The binder covered a surface of the target, an actinomycete flavin reductase-like domain-containing protein, that ran from an N-terminal helix across several strands and glycine-containing loops to a helix bearing a tryptophan. All structures and effects reported here were computed from predictions of the complex, and none was measured.

Target sequence: MNSQFDSKEFRTVLGHFPTGVVIVSGLDKSGKPQGLTIGSFSSISLDPPLVGFFPGLNSASWPAIAESGAFCVNVLAASQGELCWRFAKESDDRYEGVKWSHSPLKSPMIDGCVAYIDCKVESSSQIGDHLFVVGRVESLQAVAGAGSPMVFSKGAVVTTSPLS

Starting minibinder, 75 residues: QDFVKELKKVKSSEDLWKLELKFLAWFYETGDEELAKEKLEELIKIAKKSDEKVAKELKLFLKFVMGNGGSLARR

This is the structural model for those sequences.
């Protein structure tokens, strides 16, 4: 640990930067649905259309999804706190009672989200204690009339309001 | 913050994840990892006496909080 700050300071300061919340979903090699909650999602490029995120090296879910070569980004609505939390933990019953359908690339599209981004894995590289995963976007959609998006800020799950 | 009192009110999975989110917000505010671990271990001990499923979920939550500091940005 650097003598200038510790893990507490790192977490606290970075918590002031709000993020959206997504579930990255896919099928494992046996066809079972997998997924993990991600706050580190971003767009990368318009042409080619690329997105990315940073799963931890200790994730059990991402390696299982990576073998299929495809994933869906499920952008969470503010009302989906239970899903956010269920997929953030290593729970055995993550998909129990969850309604979902197959994306064009066959990844789980979880009902109720505000947007879906359907991807092939483009690349993966290790950066520190995380991977940087790049996805090539094959299709995407925003849900008309969807509720407000979920935001993670300072350890809290919140949402957005217009400034005026 | 009386998390023991809140735990005793847990009747559903929704009650549990709401408690966990309140705990996480408290943890971000105080930043005391040793105290957070102590409080979660107390909650787990209490839950084991009445509901093993809740206790199992709280153990997963403890691992999350102590792992990447409970940050979604690092998952």
């Amino acid at each position: 640990m650097n003598s200038q700050f510790d893990s507490k300071e790192f977490r606290t300061v970075l918590g002031h930067f709000p993020t959206g919340v997504v579930i990255v979903s896919g099928l494992d090699k046996s066809g079972k649905p997998q997924g993990l909650t991600i706050g580190s999602f971003s767009s990368i490029s318009l042409d080619p259309p690329l997105v990315g995120f940073f799963p931890g090296l200790n994730s059990a879910s991402w390696p299982a999804i990576a073998e299929s070569g495809a994933f869906c980004v499920n952008v969470l609505a503010a009302s989906q706190g239970e899903l956010c939390w269920r997929f953030a933990k290593e729970s055995d019953d993550r998909y129990e009672g969850v309604k979902w359908s197959h994306s064009p690339l066959k990844s789980p599209m979880i009902d109720g989200c505000v947007a879906y981004i359907d991807c092939k894995v483009e690349s993966s590289s290790q950066i520190g204690d995380h991977l940087f995963v790049v996805g090539r976007v094959e299709s995407l959609q925003a849900v008309a009339g969807a509720g407000s998006p979920m935001v993670f800020s300072k350890g809290a799950v919140v949402t957005t309001s217009p400034l005026s | 913050q009386d998390f023991v009192k809140e735990l005793k009110k847990v009747k559903s999975s929704e009650d549990l994840w709401k408690l966990e989110l309140k705990f996480l917000a408290w943890f971000y505010e105080t930043g005391d990892e040793e105290l957070a671990k102590e409080k979660l271990e107390e909650l787990i001990k209490i839950a084991k006496k009445s509901d093993e499923k809740v206790a199992k979920e709280l153990k997963l939550f403890l691992k999350f909080v102590m792992g990447n500091g409970g940050s979604l940005a690092r998952r």

In the starting model, binder helix 2 (Trp17, Glu20, Leu21, Leu24) and helix 4 (Phe61, Phe64) gathered around target Trp85. Binder Glu20 and Glu57 formed salt bridges with target Lys89, and binder Glu33 formed one with target Arg11. The binder's C-terminal loop, its tail, reached target Thr37, Gly39 and His130. Each trial made replacements in the best binder so far, called the parent.

In trial 1, Gly69Glu + Arg74Asn + Arg75Ile left the predicted stability of the complex about unchanged. The tail gave up a backbone hydrogen bond to target Arg11 and a salt bridge to target Asp129. In a shifted pose, binder Asn74 took over from Leu72 in bonding to the backbone of target Gly39, and binder Ile75 lay against target Thr37 and Phe152. Gains and losses may have cancelled, and the parent was kept.

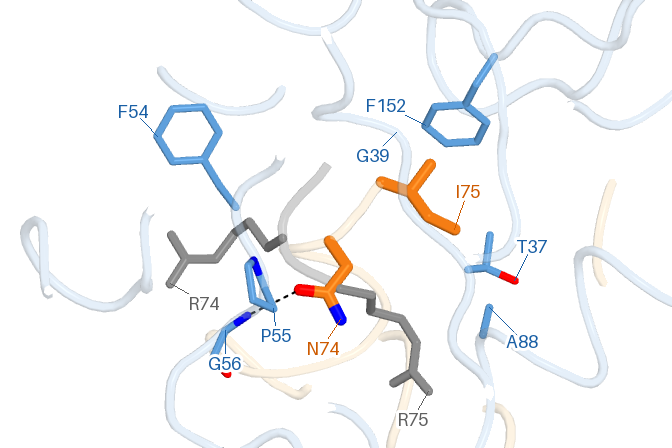
Arg74Asn and Arg75Ile near target Thr37, Gly39 and Phe152, with the old binder laid onto the new pose, old side chains in gray, new ones in orange and target residues in blue. These views use one predicted model apiece and draw its polar contacts as dashes; the text counts only contacts that most of the models share.

Trial 2 evaluated Glu20Leu + Glu33Asp, and the result was predicted to bind about as tightly as the parent. Binder Leu20 still touched target Trp85 but could neither hydrogen-bond to it nor pair with target Lys89. Binder Glu57 picked up a bond to that tryptophan, perhaps compensating, and the shorter Asp33 in binder helix 3 still paired with target Arg11. Neither replacement was retained.

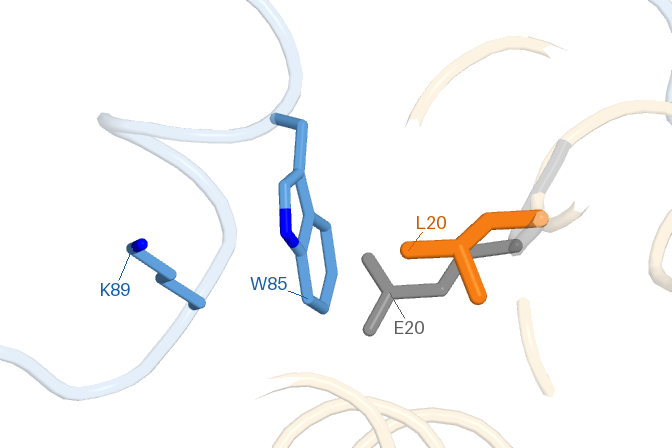
Glu20Leu beside target Trp85 and Lys89.

Tyr28Glu + Glu57Leu, trial 3, seemed to diminish predicted affinity and was dropped. In the parent, binder Tyr28 rested on target Arg11, Phe152, Lys154 and Gly155, while binder Glu57 paired with target Lys89. The variant could not be placed reliably, so the loss of the ring or of the salt bridge was only a plausible cause.

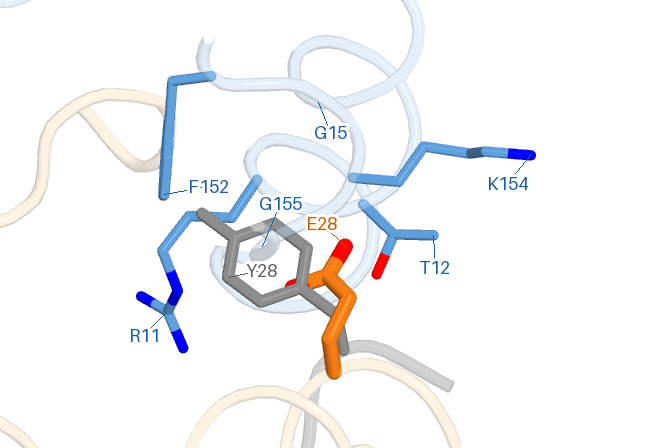
Tyr28Glu with target Arg11, Phe152, Lys154 and Gly155.

The outcome of Glu20Gln + Leu21Arg in trial 4 was a less stable modelled complex, and the parent stayed. No dependable pose emerged. Glutamine removed a charge that had paired with target Lys89, and arginine put a long, charged side chain where leucine had met target Trp85 and Val157. Either could have been responsible.

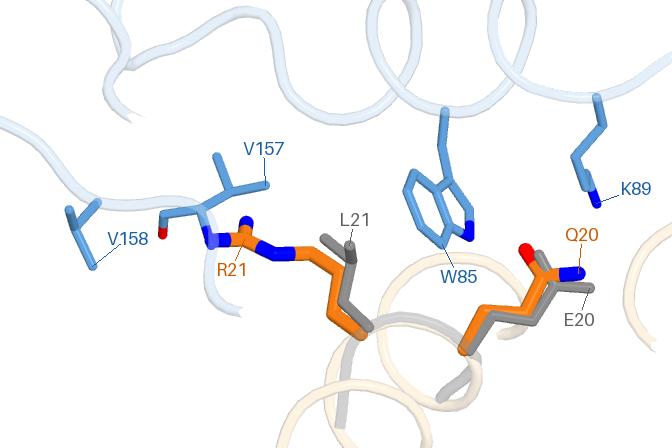
Glu20Gln and Leu21Arg, laid onto the parent's pose, near target Trp85, Lys89 and Val157.

Trial 5 tested Phe61Leu + Gly69Ala, giving a binder predicted to be tighter than the parent. The smaller binder Leu61 stayed against target Trp85, while binder Ala69 only grazed target Arg11, without glycine's backbone bond. Elsewhere, binder Leu21, Ala25 and Lys63 gained contact with target Gly81, Ala156 and Glu90, respectively, although binder Glu20 lost its salt bridge. The helices may have settled more favorably, but neither replacement could be credited alone. This variant became the parent.

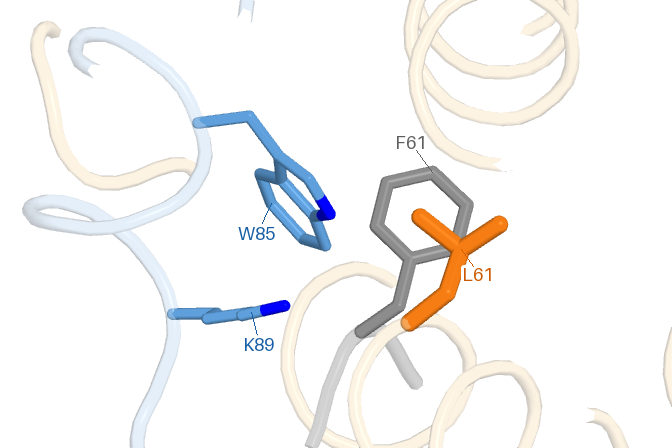
Phe61Leu next to target Trp85 and Lys89.

In trial 6, Leu24Ser + Arg75Gln appeared to lower computed affinity. Binder Ser24 still touched target Trp85, and binder Gln75 made backbone bonds to target Gly39 and Ser40, where the parent's arginine had no steady partner. However, the packing just gained by binder Leu21, Ala25 and Lys63 disappeared, which may have outweighed those bonds. The parent was kept.

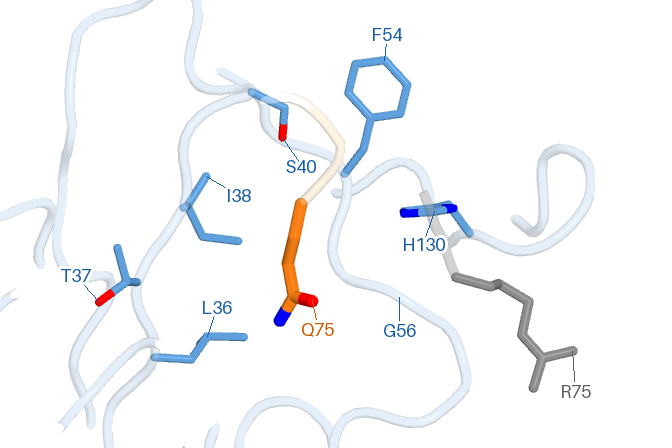
Arg75Gln near target Thr37, Ile38 and Ser40, with the old binder laid onto the new pose.

Leu61Phe + Asn68His, trial 7, was predicted to destabilize the complex severely and was discarded. Binder Leu61 had lain against target Trp85, and tail residue Asn68 had only brushed target Asn58. The variant had no trustworthy pose. Since the starting binder had accommodated Phe61, some suspicion fell on the histidine, though it was not tested alone.

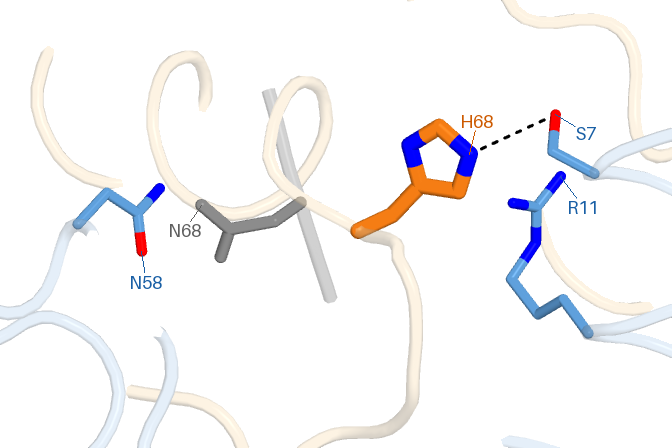
Asn68His with target Ser7, Arg11 and Asn58.

Trial 8 examined Ala25Gln + Asn68Gln, and the binder was expected to be far looser than the parent, which remained in place. Again the pose was uncertain. Glutamine may have been too large where binder Ala25 met target Ala156. Alternatively, binder Asn68 may have helped shape the tail, as asparagine often does in turns, which would fit the previous trial too.

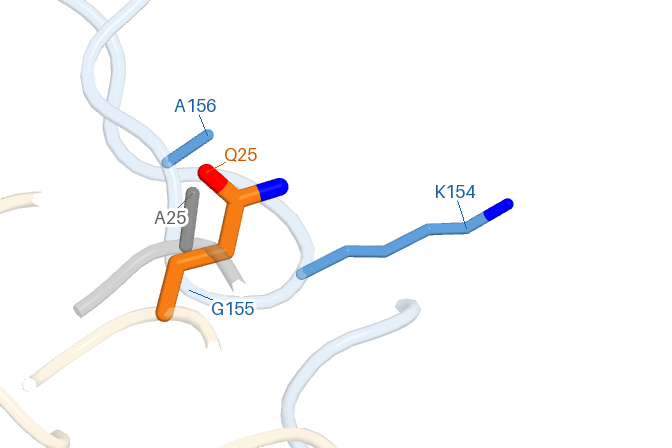
Ala25Gln beside target Lys154, Gly155 and Ala156.

Leu24Ser + Leu72Phe + Arg75Gln seemed to cut predicted affinity sharply in trial 9 and was not adopted. It differed from trial 6 only by Leu72Phe, so the further decline pointed to that replacement, at least in this background. Binder Leu72 had sat against target Phe152, where a larger, rigid ring may not have fitted, but there was no reliable pose to confirm this.

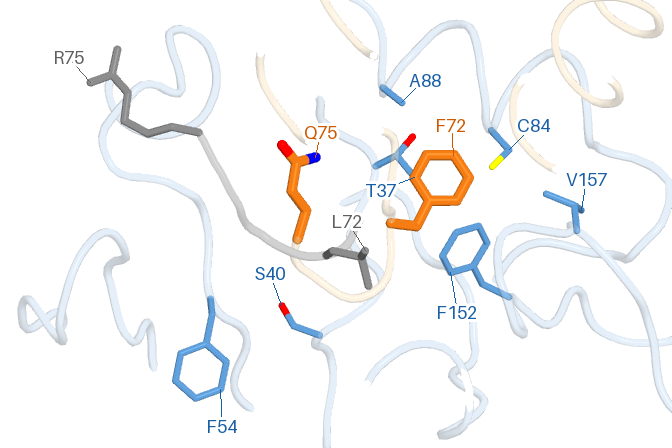
Leu72Phe and Arg75Gln, laid onto the parent's pose, near target Thr37, Ala88 and Phe152.

In trial 10, Leu21Asn + Arg74Tyr + Arg75Gln greatly stabilized the modelled complex. Where leucine had touched target Gly81, binder Asn21 hydrogen-bonded to target Trp85 and the backbone of target Val157. Binder Arg74 had paired with target Asp129 but sat near the like charge of target Arg11; tyrosine instead nestled against target Phe10, Arg11 and His130. Binder Gln75 lay on target Thr37 and bonded to the backbones of target Gly56 and Ala88. Relief of repulsion and better anchoring were both plausible, though the contributions could not be separated. All three replacements were carried forward.

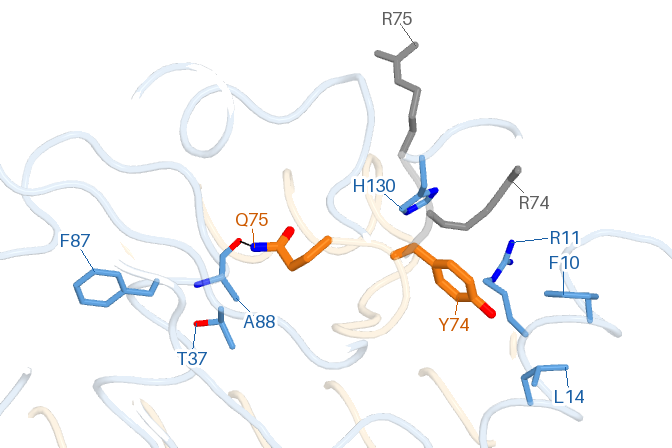
Arg74Tyr and Arg75Gln among target Phe10, Arg11, Thr37, Ala88 and His130, with the old binder laid onto the new pose.

Trial 11 assessed Trp17Arg + Gly70Ile, and predicted binding was far looser than the parent's. Binder Trp17 had covered target Gly81 and Glu82, and binder Gly70 had just reached target Phe152 and Gly155. Losing the broad ring, or crowding the tail with a branched side chain, could explain the result, but no credible pose was obtained. Both were dropped.

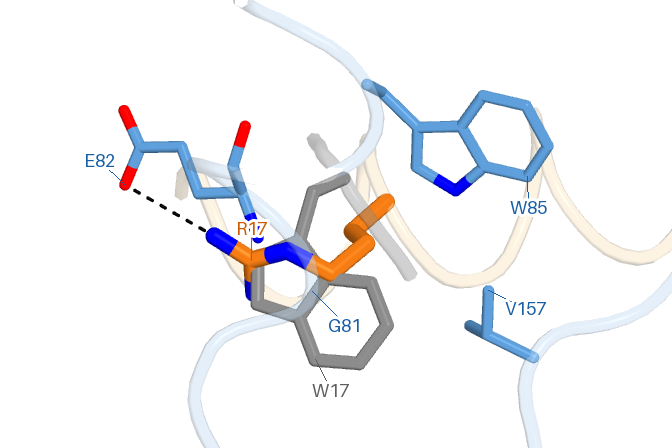
Trp17Arg with target Gly81, Glu82 and Trp85.

Tyr28Phe + Leu60Lys, trial 12, seemed to leave computed affinity intact. Binder Phe28 lacked tyrosine's hydrogen bond to the backbone of target Thr12, but kept its packing on target Thr12, Gly15, Lys154 and Gly155 and added His16. Binder Lys60 touched target Lys89 but no longer Ser91. The ring apparently mattered more than its hydroxyl here. The parent was unchanged.

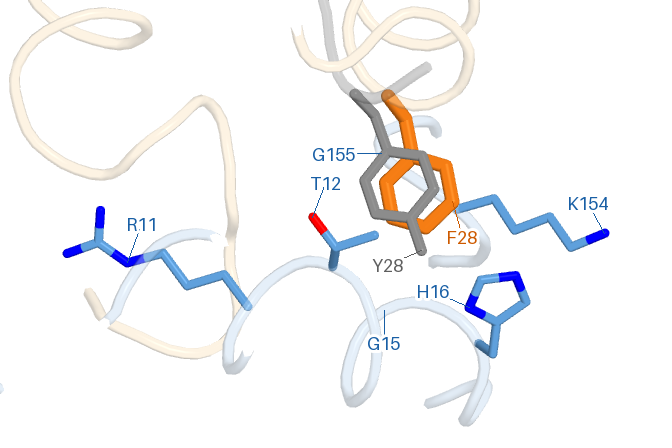
Tyr28Phe against target Thr12, Gly15, His16 and Lys154.

The outcome of Glu20Val + Leu61Ile in trial 13 was a much less stable predicted complex, and the pair was rejected. Binder Val20 lost the salt bridge to target Lys89 and found no steady contact, while binder Ile61, like leucine, only skimmed that lysine. Binder Asn21 also lost its bond to target Trp85. Besides these polar losses, two β-branched residues may have suited the helices poorly.

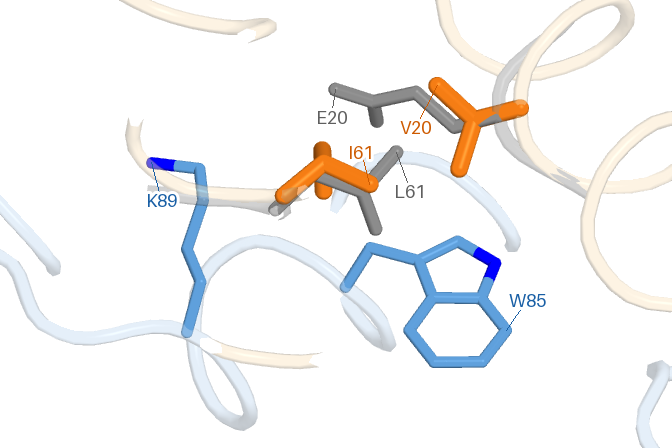
Glu20Val and Leu61Ile near target Trp85 and Lys89.

Trial 14 evaluated Leu24Ser + Ala69Gly, and the binder was predicted to hold the target more tightly than the parent did. Binder Ser24 kept contact with target Trp85 and hydrogen-bonded to the backbone of target Gly155, as did the backbone of binder Ala25. Binder Gly69 regained its backbone bond to target Arg11, which alanine had merely leaned on. Smaller side chains may have allowed a closer approach. Serine had been part of losing variants in trials 6 and 9, so any benefit from it probably depended on its surroundings. This design became the parent.

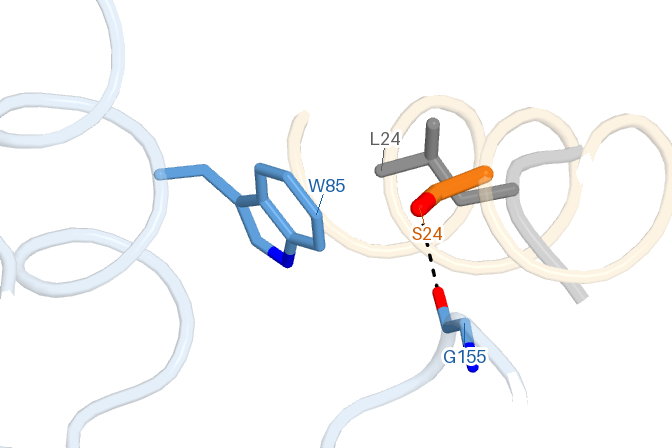
Leu24Ser with target Trp85 and Gly155.

In trial 15, Ser24Asn + Gly67Lys appeared to preserve modelled affinity. Binder Asn24 reproduced serine's contacts with target Trp85 and Gly155, suggesting that either small, neutral polar residue could serve. Binder Lys67 reached target Asn58, where glycine had made no lasting contact, but binder Gly69 lost its bond to target Arg11. The parent stood.

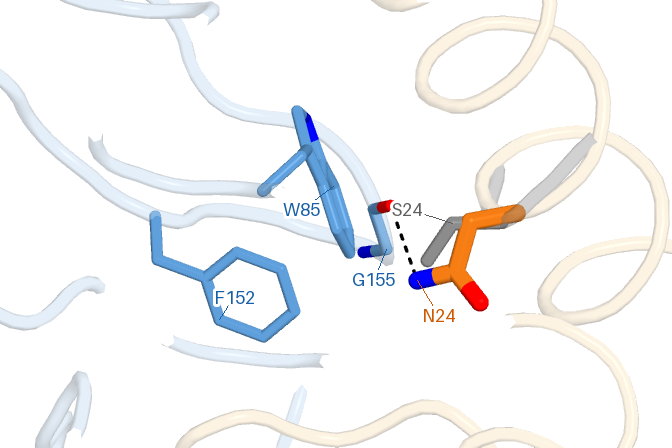
Ser24Asn beside target Trp85, Phe152 and Gly155.

Ser24Glu + Tyr28Glu, trial 16, strongly destabilized the computed complex and was discarded. Binder residues 24 and 25 both lost their bonds to target Gly155. Binder Glu28 still touched target Lys154 and Gly155 but no longer Thr12 or Gly15, and the salt bridge from binder Glu33 to target Arg11 vanished. Carboxylates are costly to bury and cannot donate hydrogen bonds to backbone carbonyls, which probably made them a poor match here.

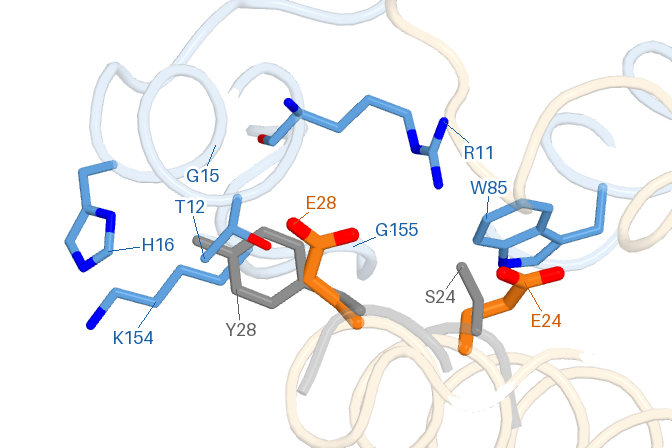
Ser24Glu and Tyr28Glu near target Thr12, Gly15, Trp85 and Gly155.

Trial 17 tested Asn21Tyr + Leu61Tyr + Gln75Thr, and the expected binding was much weaker than the parent's. Both tyrosines pressed on target Trp85, but binder residue 21 no longer hydrogen-bonded to it, and binder Ser24 and Ala25 lost their bonds to target Gly155. The shorter binder Thr75 bonded to the backbone of target Thr37 but let go of target Ala88. Added bulk may have displaced helix 2. None of the three was kept.

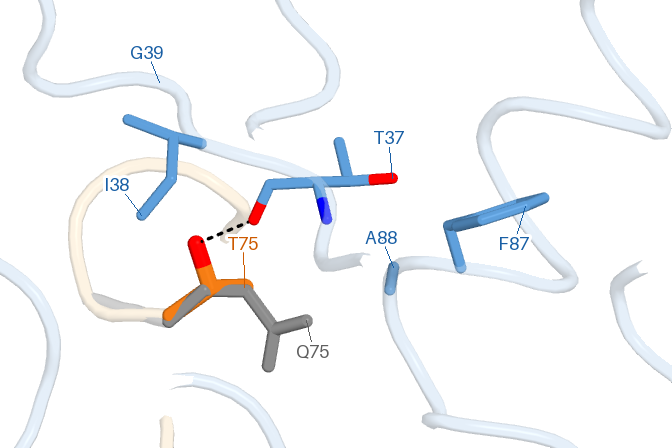
Gln75Thr with target Thr37, Gly39 and Ala88.

Tyr28Asn + Phe64Trp seemed to reduce predicted affinity in trial 18 and was set aside. Binder Trp64 met target Trp85 and Ala88 just as phenylalanine had. Binder Asn28 made a backbone bond to target Thr12 but lost the ring's packing on target Thr12 and Gly15. That loss offered the more visible explanation, although a cost from the larger tryptophan was not excluded.

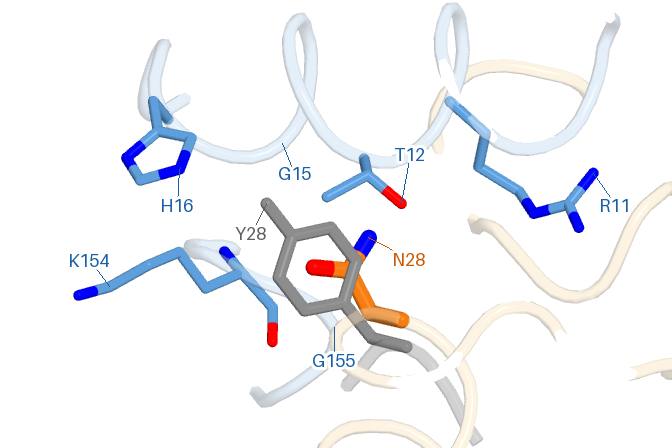
Tyr28Asn near target Thr12, Gly15, Lys154 and Gly155.

In trial 19, Tyr28Phe + Leu60Tyr gave a less stable modelled complex, and the parent was retained. Binder Phe28 packed as in trial 12, and binder Tyr60 added contact with target Glu90 and a hydrogen bond to target Asp92. However, binder Ala25 and Gly69 lost their backbone bonds to target Gly155 and Arg11. The earlier tolerance of phenylalanine hinted that the bulkier residue 60 was responsible, but the parent had changed since then.

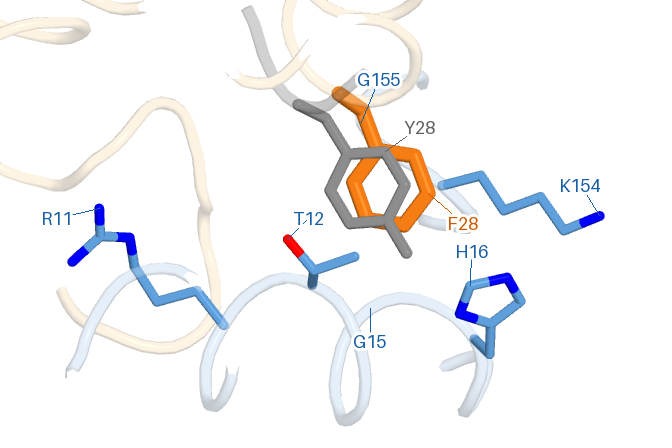
Tyr28Phe with target Arg11, Thr12, Gly15, His16 and Gly155.

The best design overall came from trial 14 and differed from the start by Leu21Asn + Leu24Ser + Phe61Leu + Arg74Tyr + Arg75Gln, with binder position 69 back at glycine. It was predicted to bind far better than the starting design, and its interface was modelled with confidence.

Final sequence: QDFVKELKKVKSSEDLWKLENKFSAWFYETGDEELAKEKLEELIKIAKKSDEKVAKELKLLLKFVMGNGGSLAYQ

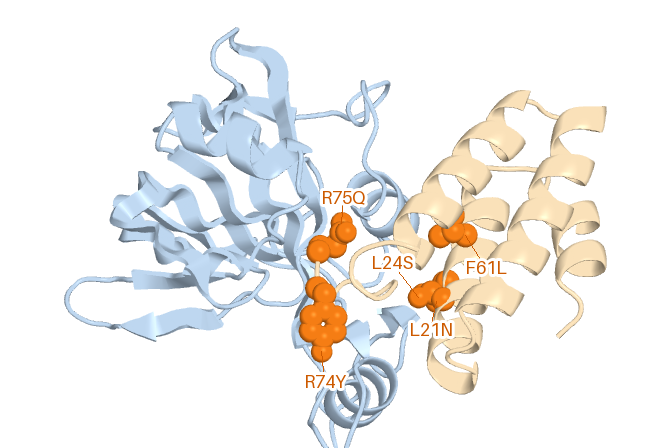
The whole final complex, with the target in pale blue, the binder in pale orange and side chains that differ from the start as orange spheres.

Overall, the predictions favored a binder that enclosed target Trp85 and hydrogen-bonded to the target backbone nearby. In the binder, this meant aromatic Trp17 and Phe64 around the tryptophan, asparagine at 21, a small neutral polar residue at 24, alanine at 25 and leucine at 60 and 61. An aromatic ring at binder position 28 bridged the target's N-terminal helix and its Lys154–Gly155 loop, while acidic binder residues 20 and 57 met target Lys89, and binder residue 33 met target Arg11. The preferred tail carried Gly69, Leu72, Tyr74 and Gln75, combining uncharged packing with backbone hydrogen bonds.

The predictions disfavored binders with arginine at 17 or 21, glutamate at 24 or 28, or other loss of the ring at 28. They also went against added bulk at binder positions 21, 25, 61, 70 or 72, tyrosine at 60, β-branched residues at 20 and 61, and replacement of Asn68. Because the replacements came in groups, most of these preferences applied to combinations and were less certain for any single position.